# A nanobody interface with a DnaJ C-terminal domain-containing protein

The starting design was a 124-residue nanobody set against a chaperone DnaJ C-terminal domain-containing protein from Cryptophyceae, with all three CDRs making contact. Every structure and change in binding described here came from computation, not measurement. Residues are numbered sequentially along each chain, not by an antibody scheme.

Target: MGGRSHGRFGHRRRQASPPEPVEQKFYCTLEELFRGCQKKFKILSSRIVTIDVKPGWKAGTKVSFNEQGQTIKFVLCEHPHKWFVRDGDDLRWKCKLTRQQAKKGVQLTIPMLDGTEVKWSTKGEQVYHGSCIAIASHGMPIKGGPARGNLIIEFALTD

Starting design: QVQLVESGGGLVQAGGSLTLSCVASGRTSDLYLMGWFRQAPGKEREFVAAISLVRSSTNYADSVKGRFTISRDDAKNTVYLQMNSLKPEETAVYYCAATNLFLSTIQADEVDYWGQGTQVTVSS

Co-folded model of the target and the binder:
Amino acid sequence: MGGRSHGRFGHRRRQASPPEPVEQKFYCTLEELFRGCQKKFKILSSRIVTIDVKPGWKAGTKVSFNEQGQTIKFVLCEHPHKWFVRDGDDLRWKCKLTRQQAKKGVQLTIPMLDGTEVKWSTKGEQVYHGSCIAIASHGMPIKGGPARGNLIIEFALTD
Amino acid sequence: QVQLVESGGGLVQAGGSLTLSCVASGRTSDLYLMGWFRQAPGKEREFVAAISLVRSSTNYADSVKGRFTISRDDAKNTVYLQMNSLKPEETAVYYCAATNLFLSTIQADEVDYWGQGTQVTVSS
């Protein structure tokens, strides 16, 4: 009695991997990241999506939308600021002085991203090339709370 | 790396008006304050007016308050000094000045860039 063998070496159809997410960059200023903002984008011919950018968001933050089975990721980038450099939750400013200005001292009136000004005298500080001071709670908002990072002033002697 | 070029100087009668312009070129992104100084013959260079390139806030020497107005046009990298009710003692070379320091007003030793100057002569 011969048994029927129905062994089939079926071709496994491997389902194609989902397409990789399409990544698109979007740019915010430090002012926009300070206060929060909305960014609107047109995707796939006509759909408009809105990104609610929250205070304290950083470069590399991703926001995803699903459209017709494809994931579209928007990746936050920061515009270079005219005089501040962001460093995590801190803002950095390079203050260029001559040795005479460092010795005499200067009264700085620093324009902050929220529209206020901070007055800071360098008198009584040890100012040398590469030295830094920190002004507490004058940096970027820290995501998730009311606190802020610091303003870091880095001194550079030009002579 | 920053050049300042003044214009608009000249001869004007007392009580008259004149507008000075200063155009900044080069690496102007480093500038935070621009202003005007003047130097009369035999005198030291003295502060006249300054304007913040961040906020447009202004400061004036007491001798010119109410008569002079400083303003800016960011699109042209230009700062203006409108001088009204001019007096003979305001005859001087007027210098554009700029700094990369965050200041409300400016002293001569805090100036990073000077223009070449423009002559203003106020006749009696």

Binder Y32, V54 and F102 lay against a hydrophobic patch formed by target W83, W93, I110 and P111, while binder R55 hydrogen-bonded to the nearby target backbone. Farther along CDR3, binder Q107 and D109 made polar contacts with the target helix bearing Q101 and K104. Each trial mutated the best design so far, called the parent.

## Contacts across the three loops

The first trial combined L31->I in CDR1 with E110->G in CDR3. L31 had grazed target K82, and E110 target Q101 and V106. The model suggested that the binder would hold the target less avidly, and it gave no reliable pose. Such light contacts hardly explain this, though β-branching or glycine's flexibility may have disturbed a loop.

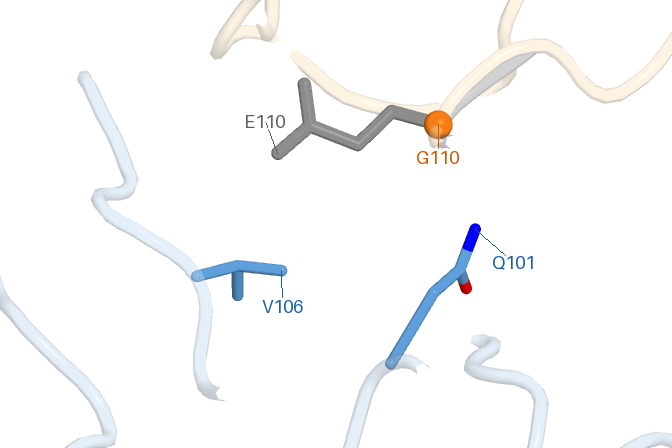
E110->G near target Q101 and V106, overlaid on the parent's pose, with the old side chain gray, the new one orange and target residues blue. Throughout, dashed lines are the polar contacts of just the one model drawn; a bond that most other predictions lack is treated as absent in the text.

Next came R55->G in CDR2 and Q107->K in CDR3. R55 had rested on target P111 and G115 and hydrogen-bonded to the backbone of M112, G115 and T116; binder Q107 had hydrogen-bonded to target K104. The predicted interface was worse than the parent's, with no dependable placement. Losing arginine's hydrogen bonds or setting lysine against lysine could each have been responsible.

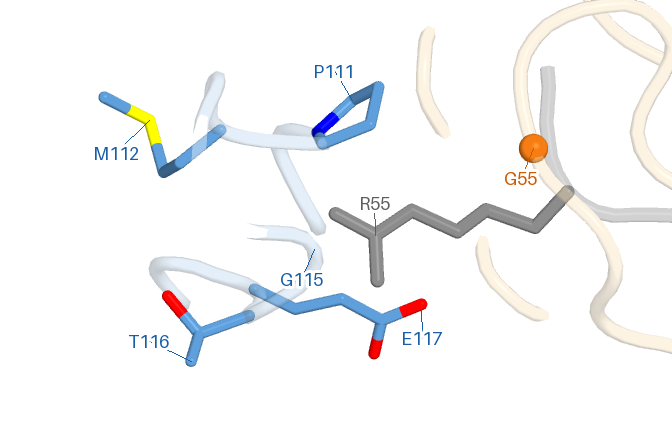
R55->G beside target P111, M112, G115, T116 and E117.

The third trial paired Y32->L in CDR1 with D109->L in CDR3. Y32 had lain against target W83 and W93, hydrogen-bonding to the latter. D109 had formed a salt bridge with target K104 and a backbone hydrogen bond to Q101. The pair made for a far better predicted binder, which became the parent. L32 only brushed W93, whereas L109 kept the backbone bond and packed against target Q100, Q101 and K104; binder Q107 lost its bond to K104. Covering the aliphatic stems of these helix residues may have been worth more than an exposed salt bridge, but the two mutations' shares were not separated.

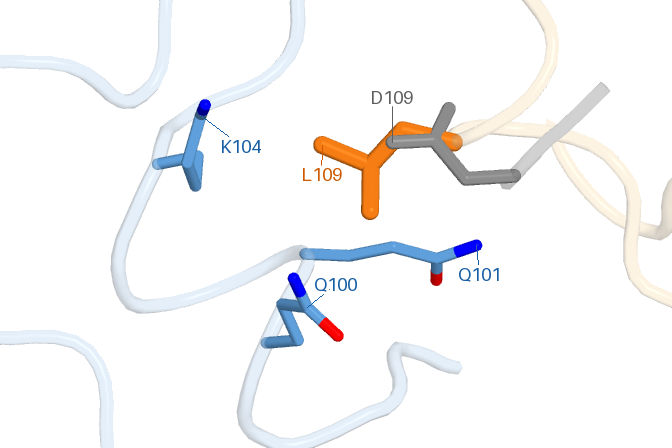
D109->L beside target Q100, Q101 and K104.

## CDR2 beside target W83 and P111

V54->L altered a valine that nestled against target W83 and P111. Relative to the parent, it seemed in the model to strongly disfavor complex formation, and no convincing pose emerged. Leucine is also hydrophobic but reaches farther, suggesting that space here was tight.

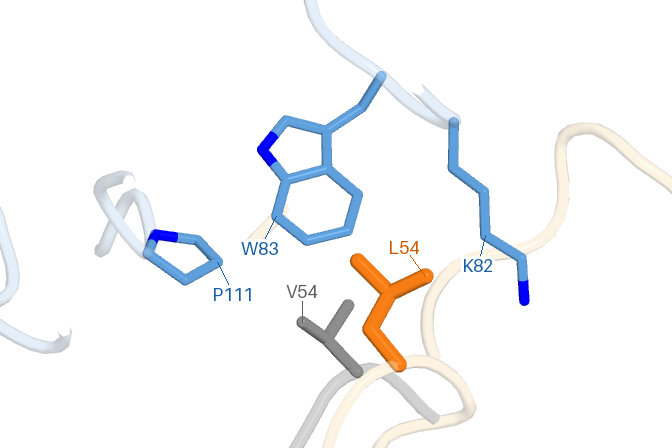
V54->L beside target K82, W83 and P111.

The same valine was changed by V54->I, together with E110->D, which shortened the CDR3 glutamate skimming target Q101 and V106. When these were modeled, the complex was greatly destabilized and its arrangement uncertain. Isoleucine keeps valine's branching but adds a carbon, so crowding would fit both replacements, although the aspartate may have contributed.

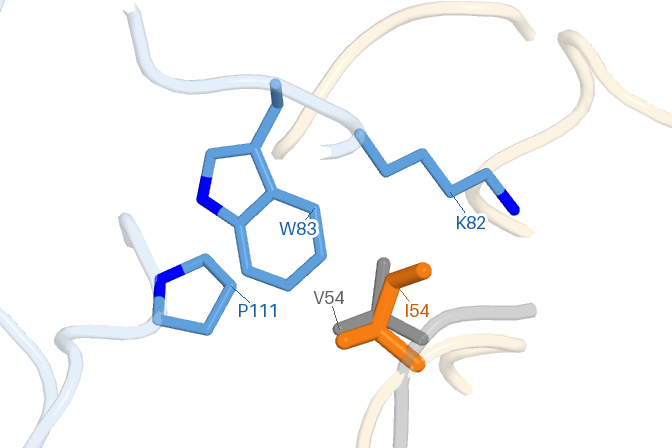
V54->I beside target K82, W83 and P111.

## CDR3 along the target strands, and the adjoining loops

L103->F enlarged a CDR3 residue that had only lightly touched target strand residues Q107 and T109. With it, the binder was predicted to bind far less avidly and could not be placed with confidence. The sparse contacts gave no clear reason; perhaps the rigid ring did not fit beside the strand.

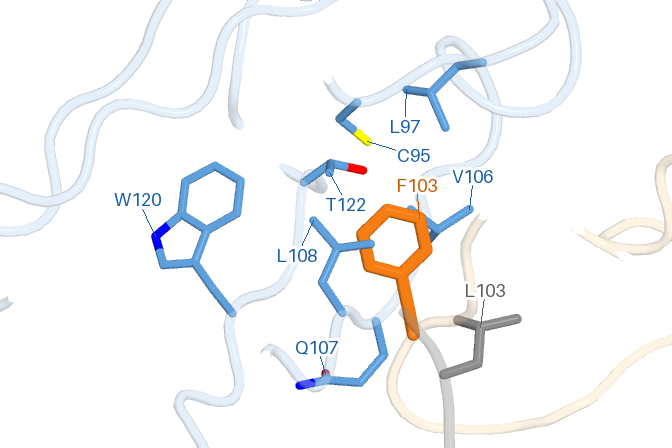
L103->F near target V106, Q107 and L108, overlaid on the parent's pose.

L101->D and F102->W followed. Binder L101 had leaned on target L97. F102 had sat among target W83, W93, I110 and P111, with a backbone-to-backbone hydrogen bond to T109. The computed interface was far worse than the parent's and lacked a trustworthy pose. A carboxylate is a poor partner for leucine, and an indole may have overfilled the phenylalanine's site; either could have sufficed.

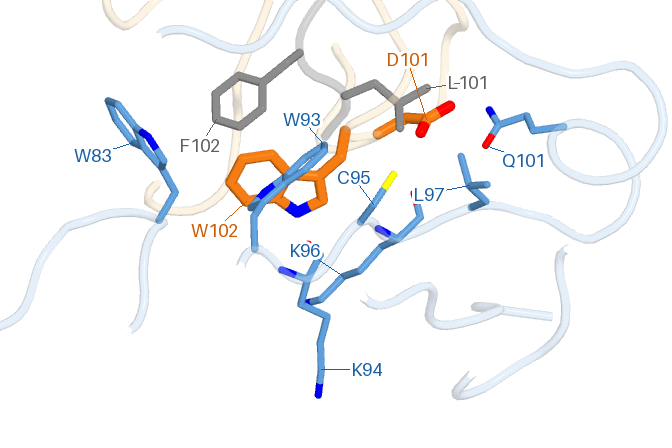
F102->W and L101->D near target W83, W93 and L97, overlaid on the parent's pose.

N100->H replaced a CDR3 asparagine that had scarcely reached target W93. It made for a better predicted binder and was carried forward. The histidine lay against target K96, where its flat ring probably offered the lysine's long chain more surface than the amide could.

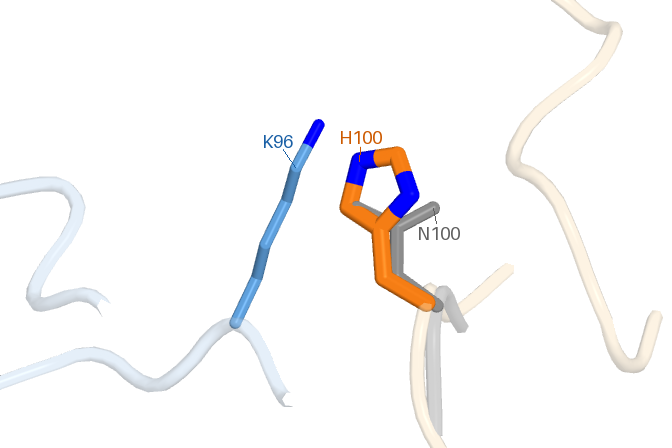
N100->H beside target K96.

The ninth trial joined D30->G in CDR1 with L103->I. D30 had by then formed a salt bridge with target K96, and L103 still grazed target Q107 and T109. The pair appeared to weigh heavily against complex formation, leaving no credible modeled pose. Glycine could not supply the salt bridge, and isoleucine moved the branch point nearer the backbone, but their effects could not be told apart.

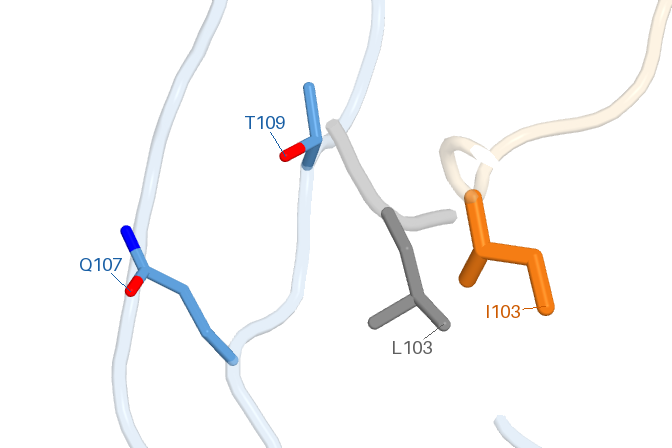
L103->I beside target Q107 and T109.

S29->D in CDR1 and S52->T in CDR2 changed two serines with no persistent target contact. The modeled complex was stabilized, and this variant became the parent. D29 just reached target K82, while T52 remained out of contact. Binder S104 traded its hydrogen bond to target T109 for packing, binder E110 settled against target V106, and binder L101 lost its packing on target L97. Attraction to K82 or a subtle loop adjustment may have helped, though the contacts did not settle the cause.

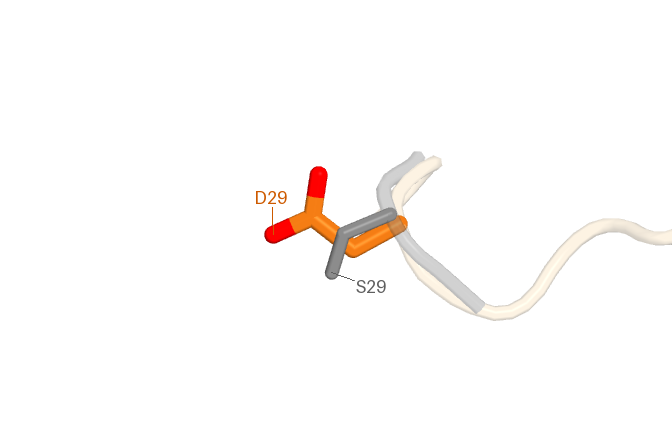
S29->D, with no target residue close enough to be drawn.

L103->Y was then tried with D112->R, also in CDR3. L103 had brushed target Q107 and T109, and D112 had hydrogen-bonded to target Q101. The binder was expected to bind much less avidly, and its position was unresolved. Tyrosine may have shared phenylalanine's difficulty at 103, while the charge reversal could have broken the bond to Q101.

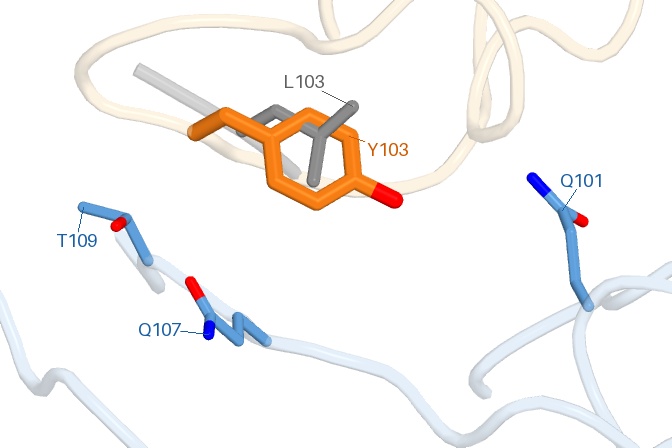
L103->Y near target Q101, Q107 and T109.

R55->M and F102->I changed the arginine bonded to the target backbone around M112 and the phenylalanine in the hydrophobic patch. The predicted interface fell far below the parent's, without a reliable pose. Methionine, like glycine, cannot donate side-chain hydrogen bonds, and isoleucine lacks a ring to lay against the tryptophans, so both plausibly cost something.

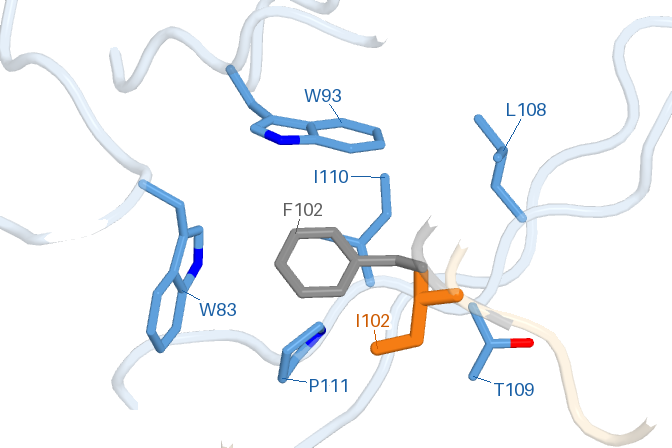
F102->I among target W83, W93, I110 and P111, overlaid on the parent's pose.

## Around the target's aromatic patch

L32->A trimmed the CDR1 leucine, which by this stage packed against target W93. The result was a better predicted binder, adopted as the parent. A32 made only slight contact with target W83, but binder L31 gained a backbone hydrogen bond to W83 and binder F102 reached target F84. Binder E110 lost its packing on target V106, and binder D112 its bond to target Q101. Less bulk at 32 may have let the neighboring residues seat more closely, consistent with the earlier move from tyrosine to leucine.

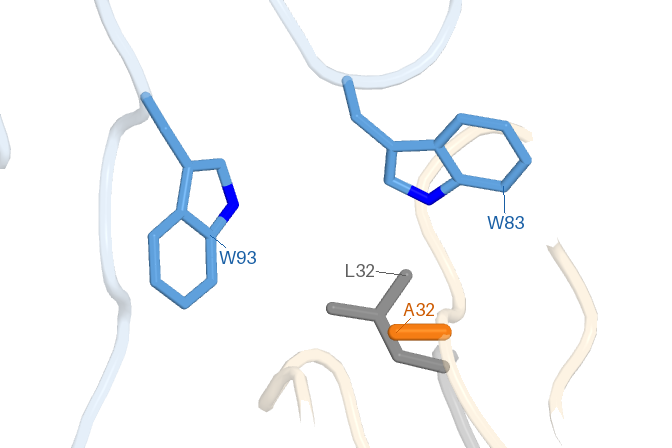
L32->A beside target W83 and W93.

F102->L replaced the ring that now contacted target W83, F84, W93, I110 and P111. In the model, it strongly disfavored complex formation. Leucine kept the backbone bond to target T109 and all the packing partners except F84. Binder L101, L103 and L109 gained packing on target L97, L108 and Q101, respectively, but CDR1 lost the D30 salt bridge to target K96 and the L31 bond to target W83. Hydrophobicity alone was apparently insufficient: the ring's shape probably both filled the site and kept CDR1 in position.

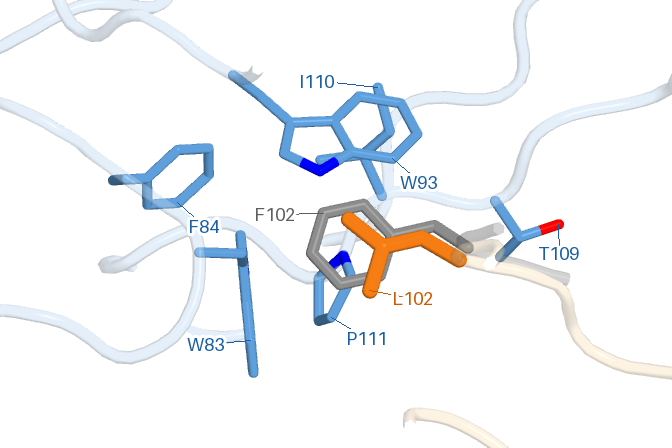
F102->L among target W83, F84, W93, T109, I110 and P111.

L103->F was tried again on this parent, where the leucine skimmed target V106, Q107, L108 and T109. The modeled complex was severely destabilized, with no secure placement. The repeated result suggested that leucine's shape mattered despite its light contacts, perhaps by supporting the loop next to F102.

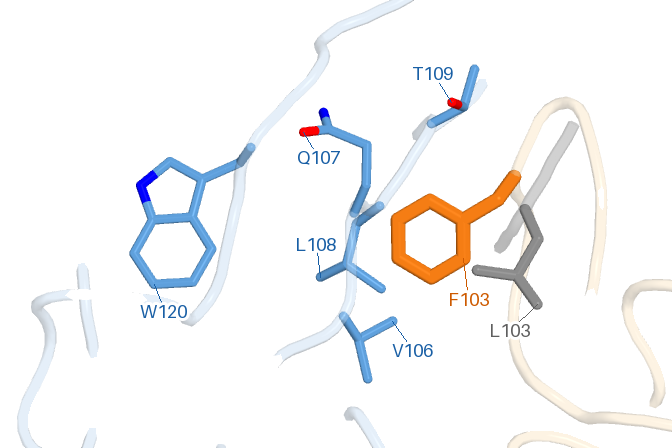
L103->F near target V106, Q107, L108 and T109, overlaid on the parent's pose.

F102->I and L103->E together changed the ring in the patch and the leucine along the target strand. The binder was predicted to bind far less avidly. It also adopted a different pose, with I102 against target I43 and E103 just touching target K25 and F26. Removing the ring while adding an adjacent charge probably left too little to hold CDR3 at its former site.

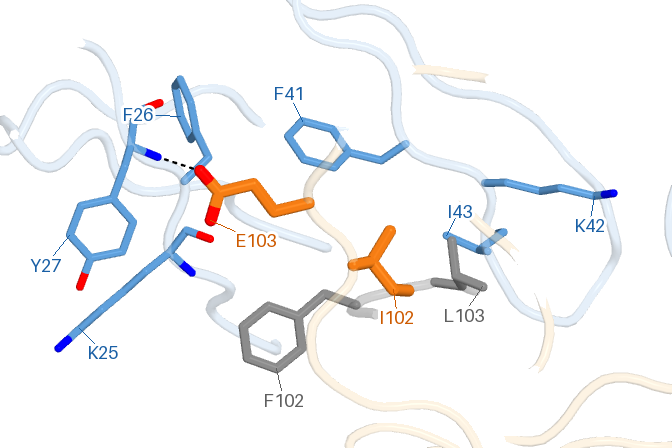
F102->I and L103->E near target K25, F26 and I43, with the parent overlaid on the new pose.

## The final design and the target's preferences

The best design overall came from the thirteenth trial and carried S29->D, Y32->A, S52->T, N100->H and D109->L. It was predicted to bind far better than the start, with a confidently modeled interface.

Final design: QVQLVESGGGLVQAGGSLTLSCVASGRTDDLALMGWFRQAPGKEREFVAAITLVRSSTNYADSVKGRFTISRDDAKNTVYLQMNSLKPEETAVYYCAATHLFLSTIQALEVDYWGQGTQVTVSS

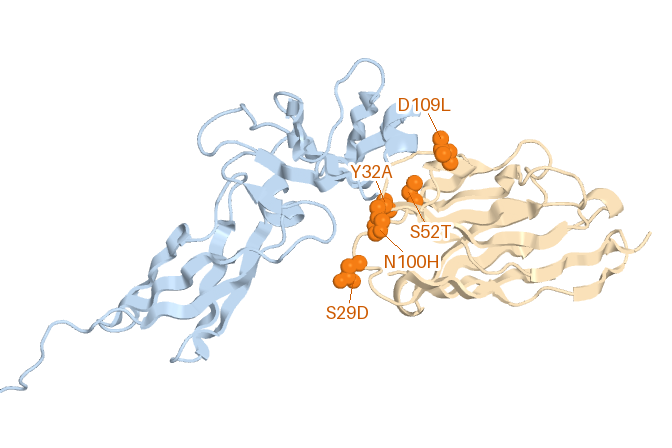
The final complex, with the target pale blue, the binder pale orange and side chains that differ from the start shown as orange spheres.

The predictions favored an interface centered on phenylalanine at binder position 102, its ring against target W83, F84, W93, I110 and P111 and its backbone bonded to T109. Around it, they favored a compact valine at 54, a small side chain at 32 and leucine at 103. Target K96 appeared to suit a histidine ring at binder 100 and an acid at 30. Designs that scored best also kept arginine at 55 to bond with the target backbone and placed leucine at 109 against the target helix, although the preferences at 30, 55 and 109 rested on paired mutations.

The predictions argued against enlarging binder position 54, putting an aromatic ring at 103 or exchanging F102 for an aliphatic residue. Less directly, they discouraged tryptophan at 102, acids at 101 or 103, and the loss of R55 or D30.